# Editing a minibinder against a Mur ligase C-terminal domain-containing protein

Target, from Gemmatimonadota (possibly one domain of the protein): MPAPRSALLAVLSDKDWRGIITALAPAVDRLLITNCPSAPADRAWDPAEAHAFALGQGIAADLEPDLDIAIVRAEKRCGTVIVTGSFHTVGDVMSRLQVSPFAA

Starting 74-residue minibinder: MRKYIDKWFFAALESLVKKLKKSKSDYKELLKNDNYVRAEVTDNDEVIIIFITPNGKTIIFIFDEDDLEKLLSA

Structure prediction before any mutation:
């Protein structure tokens, strides 16, 4: 897979998002921490808190709460972008890129 | 708009996962968009879908219901 690699990440607040950040960090050069707008409001994580956690663990991470801007930043900086964290995150990115595998 | 996307997304992902687990068939026949070059389910029940943008960038979508829990157990 082409380098550099980033993970575009948004996780639901009721999940172990600290564990996810820690496990994902070795696979990429940077994290780009964002929101997934389709997540229910009471389950949306706090991306600023997640970013601070990543930095506190020594993990290279950027914060971009606006998903549309985050996608542009990830594509601009990386040869490979890993999109993960929840079903909502994958669906929101696919929709914005107009790349649904099921769209006609 | 968001309800539309969530409904479509959940239904499409569930259907894809079931088909990939049952058939192991050629993934290109399951994909309707030429920019999607690969789809697979790993031994850890992760769904990996690879899309190549017109500019040659690789986007890898990784998910399933237990996706996050499996990352934590590694």

In the starting model, binder strand 4 paired with the target's Val81–Val83 strand through backbone hydrogen bonds. Binder Phe61 and Phe63 covered a largely hydrophobic target helix face, while binder helix 1 reached that face and target loop residue Phe102.

All structures and outcomes here were computed rather than measured. Edited positions always belong to the binder.

## Step 1: p.Asp6Asn + p.Leu30Ile + p.Ile62Val

Loop residue Asp6 sat near the like-charged target Asp92, Leu30 grazed target Pro101, and Ile62 lay against target Ile82. Predicted affinity barely moved. Val62 lost that packing but kept its backbone hydrogen bonds, and Asn6 may have compensated by removing the repulsion.

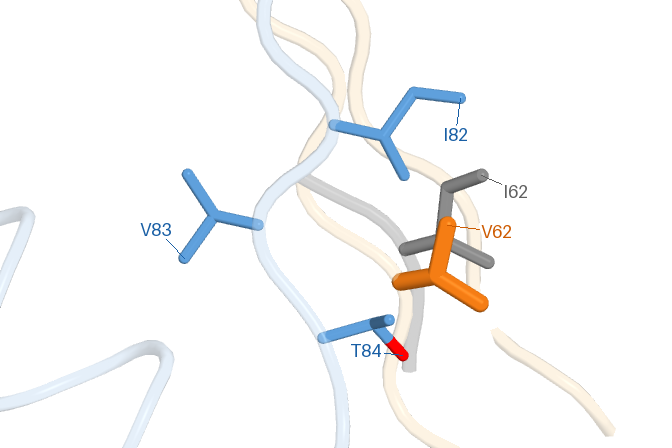
The p.Ile62Val edit, old side chain gray and new orange, with target Ile82, Val83 and Thr84 in blue. Only one of the repeated predictions is pictured each time, with dashes for its possible hydrogen bonds; the text goes by what most predictions agree on, which may be fewer bonds.

## Step 2: p.Phe9Ile + p.Asp67Leu

Phe9 in helix 1 covered target Gly91 and Met94, while Asp67 in helix 2 had no steady partner. The pair underperformed in silico. No reliable binding mode emerged, so contacts cannot say which edit hurt.

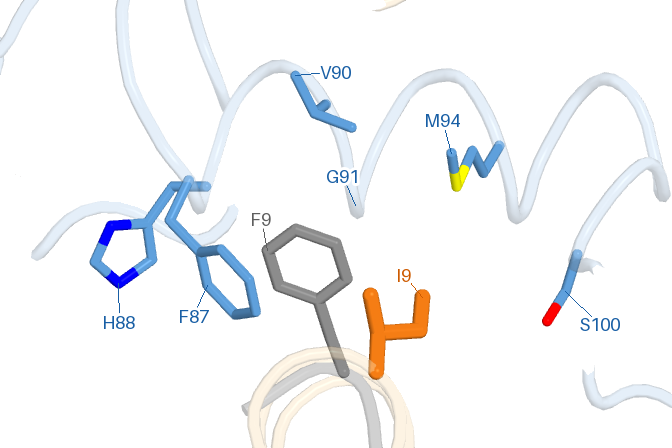
The p.Phe9Ile edit with target Phe87, Gly91 and Met94.

## Step 3: p.Lys57Gln + p.Glu65Asp

Lys57 in strand 4 hydrogen-bonded to the backbone of target Cys78, and Glu65 made no lasting contact. The prediction came out level. Gln57 bonded to the backbone of target Ala74 instead, apparently an even trade between hydrogen-bond donors.

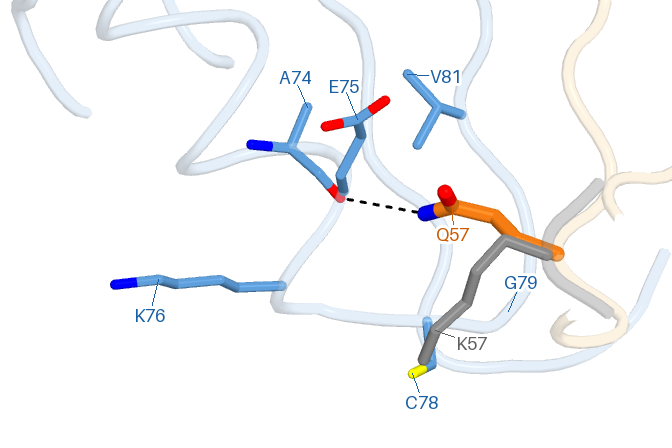
The p.Lys57Gln edit with target Ala74, Glu75 and Cys78.

## Step 4: p.Arg2Leu + p.Thr58Ser + p.Ile62Val

Arg2 had no steady partner, while Thr58 and Ile62 on the pairing strand touched target Thr80 and Ile82, respectively. Predicted affinity fell, and the binder's placement became uncertain. Serine favors strands less than threonine and may have loosened the pairing, though it was not tested alone.

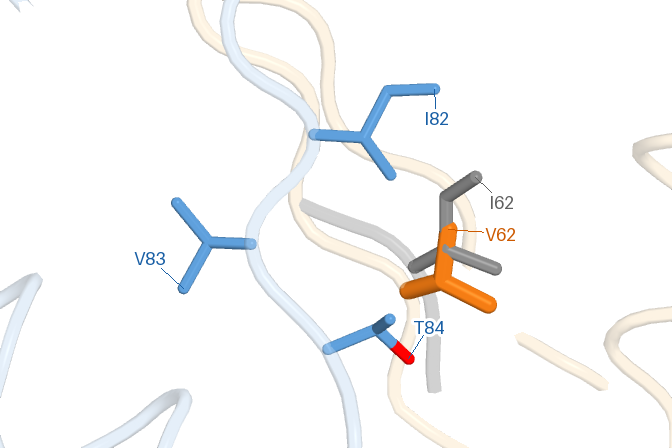
The p.Ile62Val edit with target Ile82, Val83 and Thr84.

## Step 5: p.Phe9Ser + p.Ala12Leu

In helix 1, Phe9 met target Gly91 and Met94, and Ala12 met target Phe102. Modelled binding held steady. Ser9 only brushed the target, but binder Leu12 and Trp8 reached target Ser100, perhaps offsetting the lost ring.

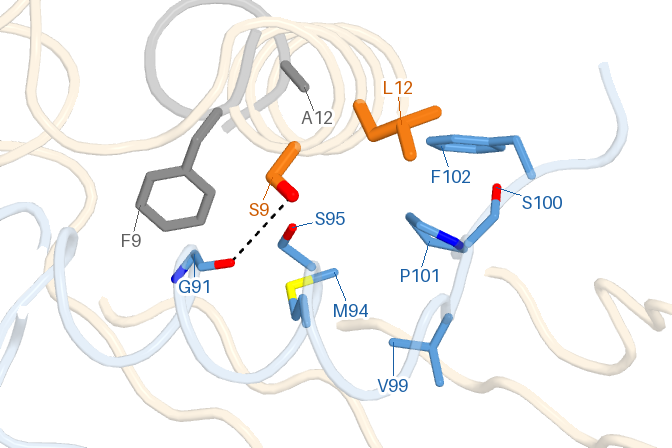
The p.Phe9Ser + p.Ala12Leu edits with target Gly91, Ser100 and Pro101.

## Step 6: p.Arg2Phe + p.Ile5Leu + p.Phe61Val

Arg2 and Ile5 made little or no contact, whereas Phe61 nestled among target Val83, Val90, Val93, Met94 and Val99. The edits were predicted to destabilize the complex, leaving no trustworthy pose. Valine plausibly underfilled this hydrophobic patch.

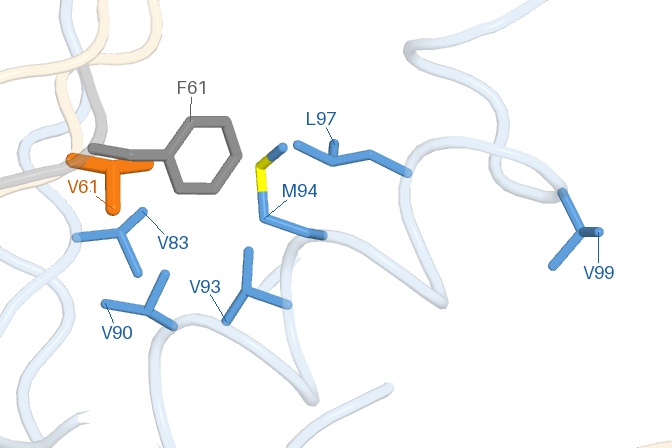
The p.Phe61Val edit with target Val83, Val90 and Met94.

## Step 7: p.Phe9Tyr + p.Lys57Leu

Phe9 rested on target Gly91 and Met94, and Lys57 bonded to target Cys78. This variant roughly tied in silico. Tyr9 hydrogen-bonded to the backbone of target Val99, while Leu57 exchanged a hydrogen bond for packing, so gains and losses may have cancelled.

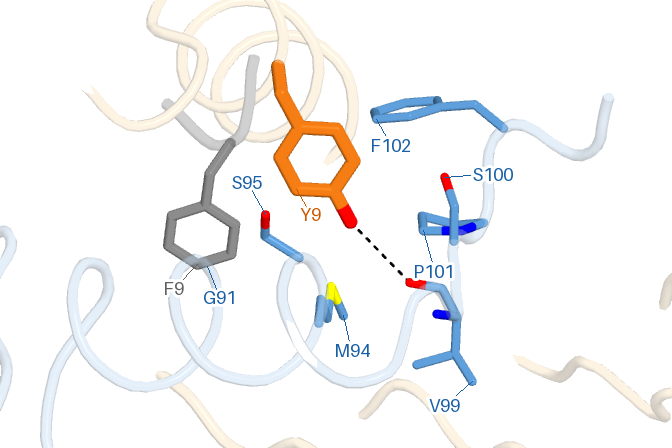
The p.Phe9Tyr edit with target Met94 and Val99, the old binder overlaid on the new pose.

## Step 8: p.Phe9Gln + p.Phe51Arg + p.Phe61Tyr

Phe9 and Phe61 shared target Met94, and Phe51 in strand 3 touched target Val99. Predicted binding was essentially unchanged. Gln9 made only glancing contacts, but Arg51 still met target Val99 and Tyr61 kept most of the patch covered, probably because it retained a ring.

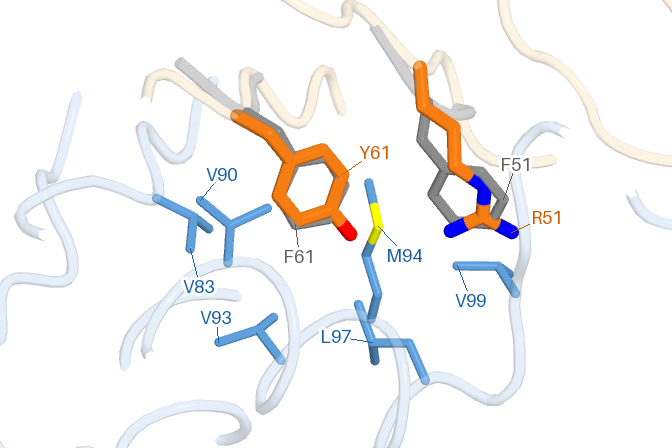
The p.Phe61Tyr + p.Phe51Arg edits with target Val90, Met94 and Val99.

## Step 9: p.Asn33Gln + p.Lys57Phe + p.Thr58Ser

Loop residue Asn33 skimmed target Ser100, Lys57 bonded to target Cys78, and Thr58 lay against target Thr80. The variant came out behind in the prediction, with no dependable placement. Sharing Ser58 with step 4 makes that edit a suspect, without proving it responsible.

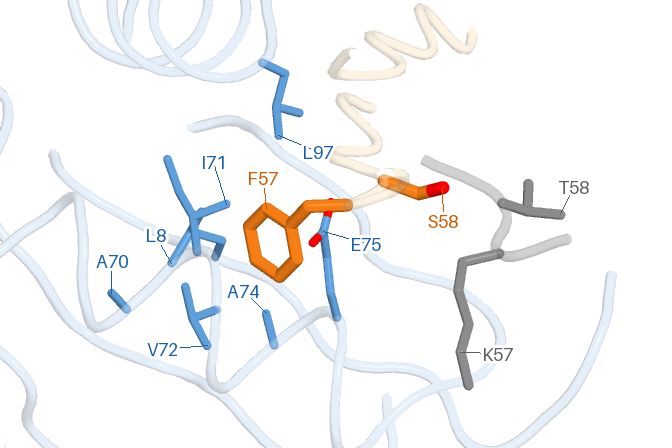
The p.Lys57Phe + p.Thr58Ser edits overlaid on the earlier pose, with target Ile71, Ala74 and Glu75.

## Step 10: p.Leu16Pro + p.Ile60His

Leu16 in helix 1 touched target Phe102, and Ile60, midway along the pairing strand, touched target Met1 and Ile82. Predicted affinity fell sharply, and no convincing pose remained. Proline disrupts helices and histidine is a polar substitute for isoleucine, so either could have contributed.

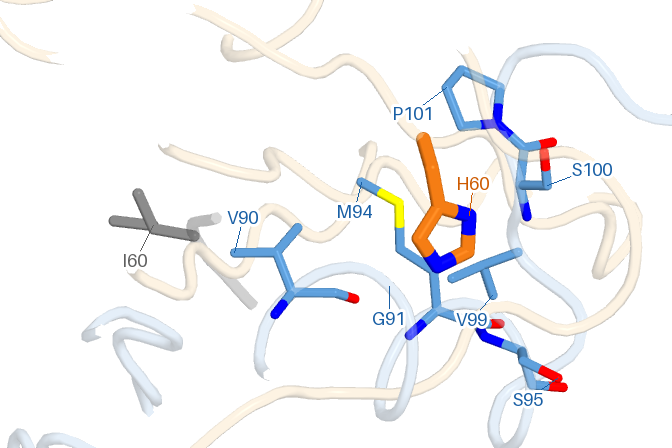
The p.Ile60His edit overlaid on the earlier pose, with target Val90, Met94 and Val99.

## Step 11: p.Asp67Glu + p.Lys70Glu

Neither helix 2 residue had a steady target contact. Together the edits were predicted to stabilize the complex, and they became the first carried into the working design. Glu67 lay against target Ser86 and Phe87 and hydrogen-bonded to the latter's backbone. Its extra methylene probably let it reach the start of the target helix, where carboxylates are often favorable. Glu70 found no partner, though its charge may have mattered.

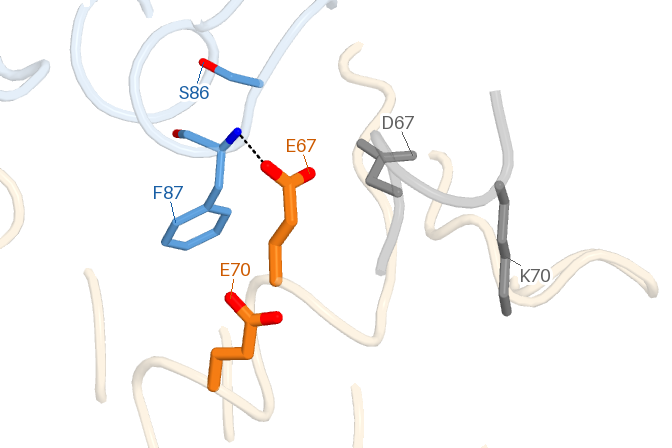
The p.Asp67Glu + p.Lys70Glu edits with target Ser86 and Phe87, the old binder overlaid on the new pose.

## Step 12: p.Leu31Phe + p.Lys57Ala

In the new working design, Leu31 in strand 1 touched target Phe102 and Ala103, and Lys57 bonded to the backbone of target Glu75. The variant was predicted to bind worse. Phe31 moved to target Val99–Pro101, Ala57 lost the hydrogen bond, and binder Phe9 left target Phe87 and Gly91. Any of these could have been costly.

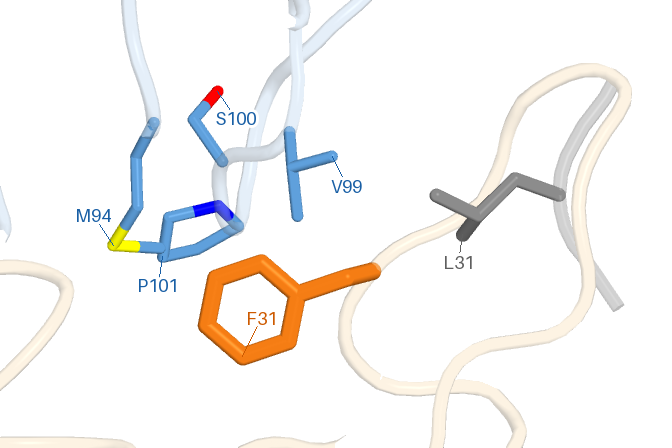
The p.Leu31Phe edit with target Val99 and Pro101, the old binder overlaid on the new pose.

## Step 13: p.Ala12Leu + p.Thr58Ile

Ala12 met target Phe102, and Thr58 paired with the backbones of target Gly79 and Val81. Computed affinity dropped. Leu12 kept its partner and binder Glu70 gained a salt bridge to target Lys15, but Ile58 lost the bond to target Gly79, possibly fraying the strand pairing.

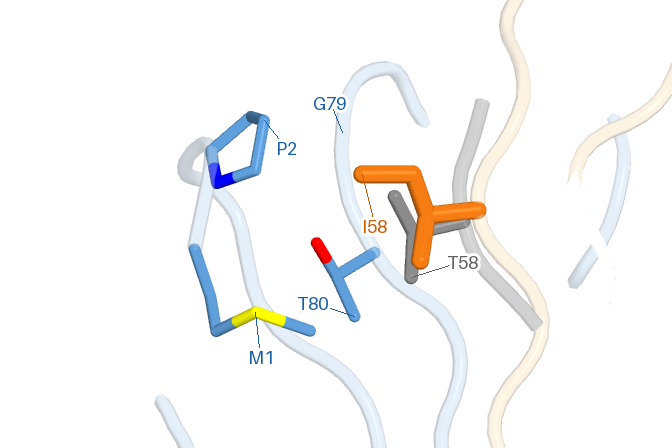
The p.Thr58Ile edit with target Pro2, Gly79 and Thr80.

## Step 14: p.Phe9Tyr + p.Ile59Tyr + p.Phe61Leu

Phe9 and Phe61 covered the target helix, and Ile59 in strand 4 touched target Leu97. The prediction showed no clear difference. In a shifted pose, Tyr9 reached target Gln98 and Leu61 lost target Val93. A hydrogen bond from Tyr59 to target Glu75 may have balanced the lost packing.

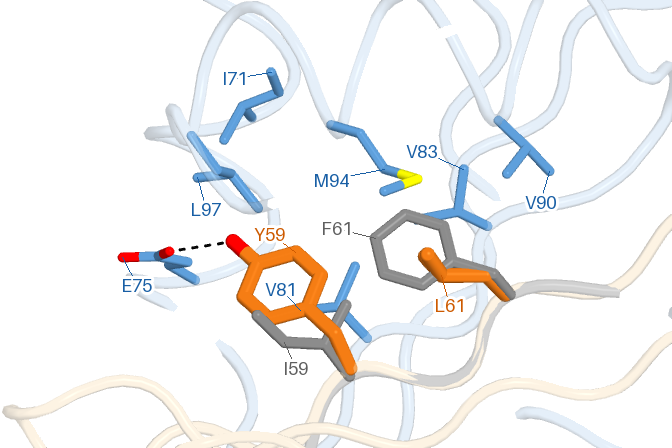
The p.Phe61Leu + p.Ile59Tyr edits with target Glu75, Val83 and Leu97.

## Step 15: p.Tyr4Gln + p.Tyr27Val

Loop residue Tyr4 leaned on target Ser38, and Tyr27 in strand 1 grazed target Pro101. These edits underperformed in silico. Neither replacement held a contact, and the binder shifted, taking its Phe9 off the target helix. One or both tyrosines may have helped set the orientation.

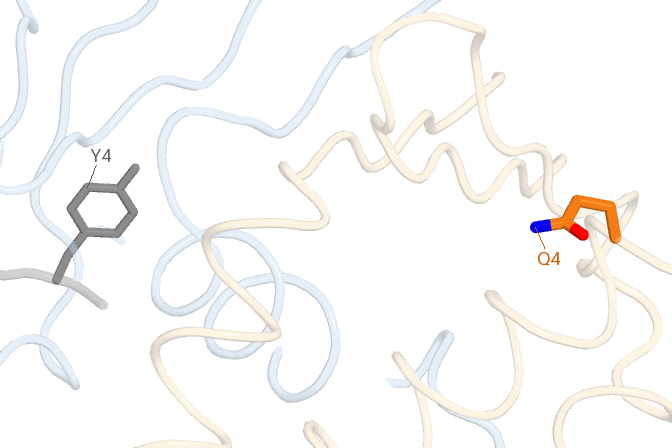
The p.Tyr4Gln edit, the old binder overlaid on the new pose, with no target residue near enough to draw.

## Step 16: p.Thr58Lys + p.Phe61Met

Thr58 paired with target Gly79 and Val81, while Phe61 filled the hydrophobic patch. The pair came out behind in the prediction. Met61 kept the same neighbors, but Lys58 lost the bond to target Gly79, echoing step 13. Methionine's flexibility could also have carried a cost.

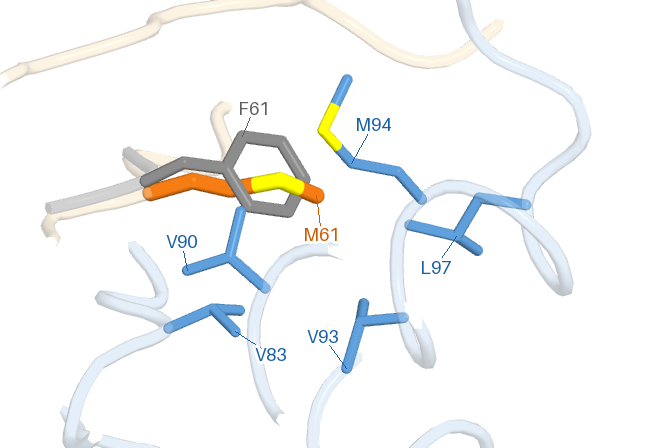
The p.Phe61Met edit with target Val83, Val90, Val93 and Met94.

## Step 17: p.Lys3Asn + p.Leu16Phe

Lys3 had no steady partner, and Leu16 touched target Pro101. Predicted affinity stayed about level. Phe16 added target Phe102, but the pose shifted and binder Phe9 lost target Phe87, suggesting a trade of helix contact for loop contact.

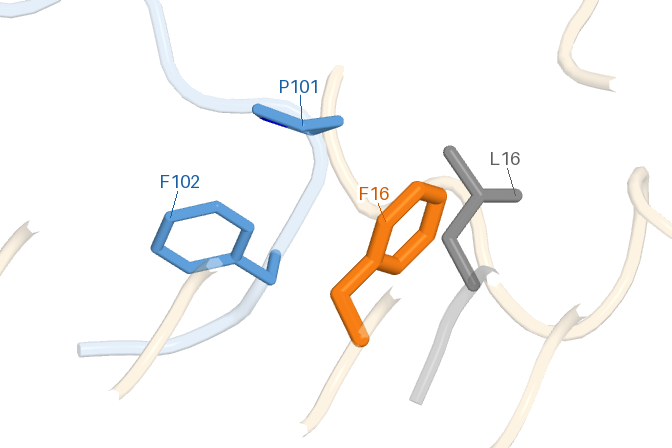
The p.Leu16Phe edit with target Pro101 and Phe102.

## Step 18: p.Phe9Tyr + p.Ser15Arg + p.Lys32Pro

Phe9 covered target Phe87, Gly91 and Met94, Ser15 in helix 1 had no steady partner, and loop residue Lys32 brushed target Ala104. Predicted affinity rose greatly, and all three edits entered the working design. Tyr9 now met target Met94, Ser95 and Gln98, Arg15 lay against target Phe102, and Pro32 touched target Ala103. Arginine suits aromatic faces and proline stiffens loops, so a firmer hold on the target's tail is plausible. Tyr9 had appeared in neutral combinations earlier, and no single edit can take the credit.

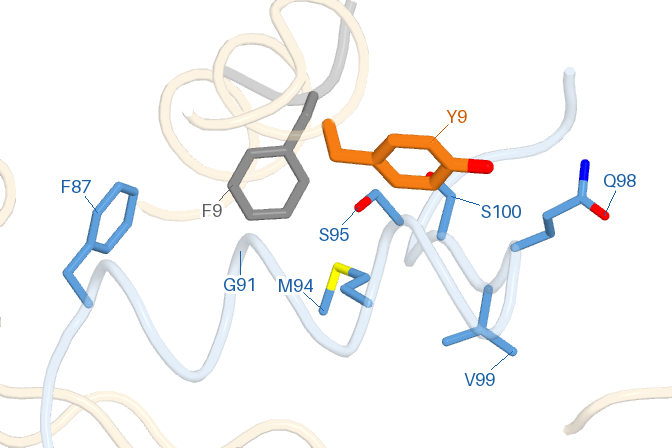
The p.Phe9Tyr edit with target Met94, Ser95 and Gln98.

## The resulting design

The best design carried p.Phe9Tyr + p.Ser15Arg + p.Lys32Pro + p.Asp67Glu + p.Lys70Glu and was predicted to bind far better than the start.

Final sequence: MRKYIDKWYFAALERLVKKLKKSKSDYKELLPNDNYVRAEVTDNDEVIIIFITPNGKTIIFIFDEDELEELLSA

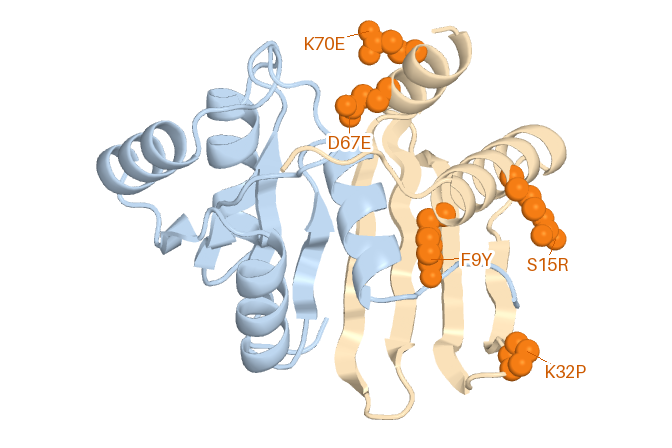
The final complex, target pale blue and binder pale orange, with side chains that differ from the start as orange spheres.

## What this target wants

The predictions favor a binder strand paired along target Gly79–Thr84, with β-branched residues at binder positions 58, 60 and 62. Threonine looks preferable at 58, since every variant replacing it fell behind. Binder position 61 suits a bulky, largely hydrophobic side chain facing target Val83, Val90 and Met94. Tyrosine and leucine were tolerated in place of phenylalanine, whereas combinations containing valine or methionine lost ground.

Around that core, the models favor hydrophobic cover for target Phe87 from binder Phe10, Leu13 and Phe63, plus a glutamate at 67 to reach its backbone. They also favor enclosing target Pro101–Ala103 with binder Arg15, Leu16, Tyr27, Leu31 and Pro32. Binder positions 9 and 57 accepted varied chemistry.

The predictions argue against proline within helix 1, histidine at 60, and changes that shorten the strand pairing, although each was seen only alongside other edits.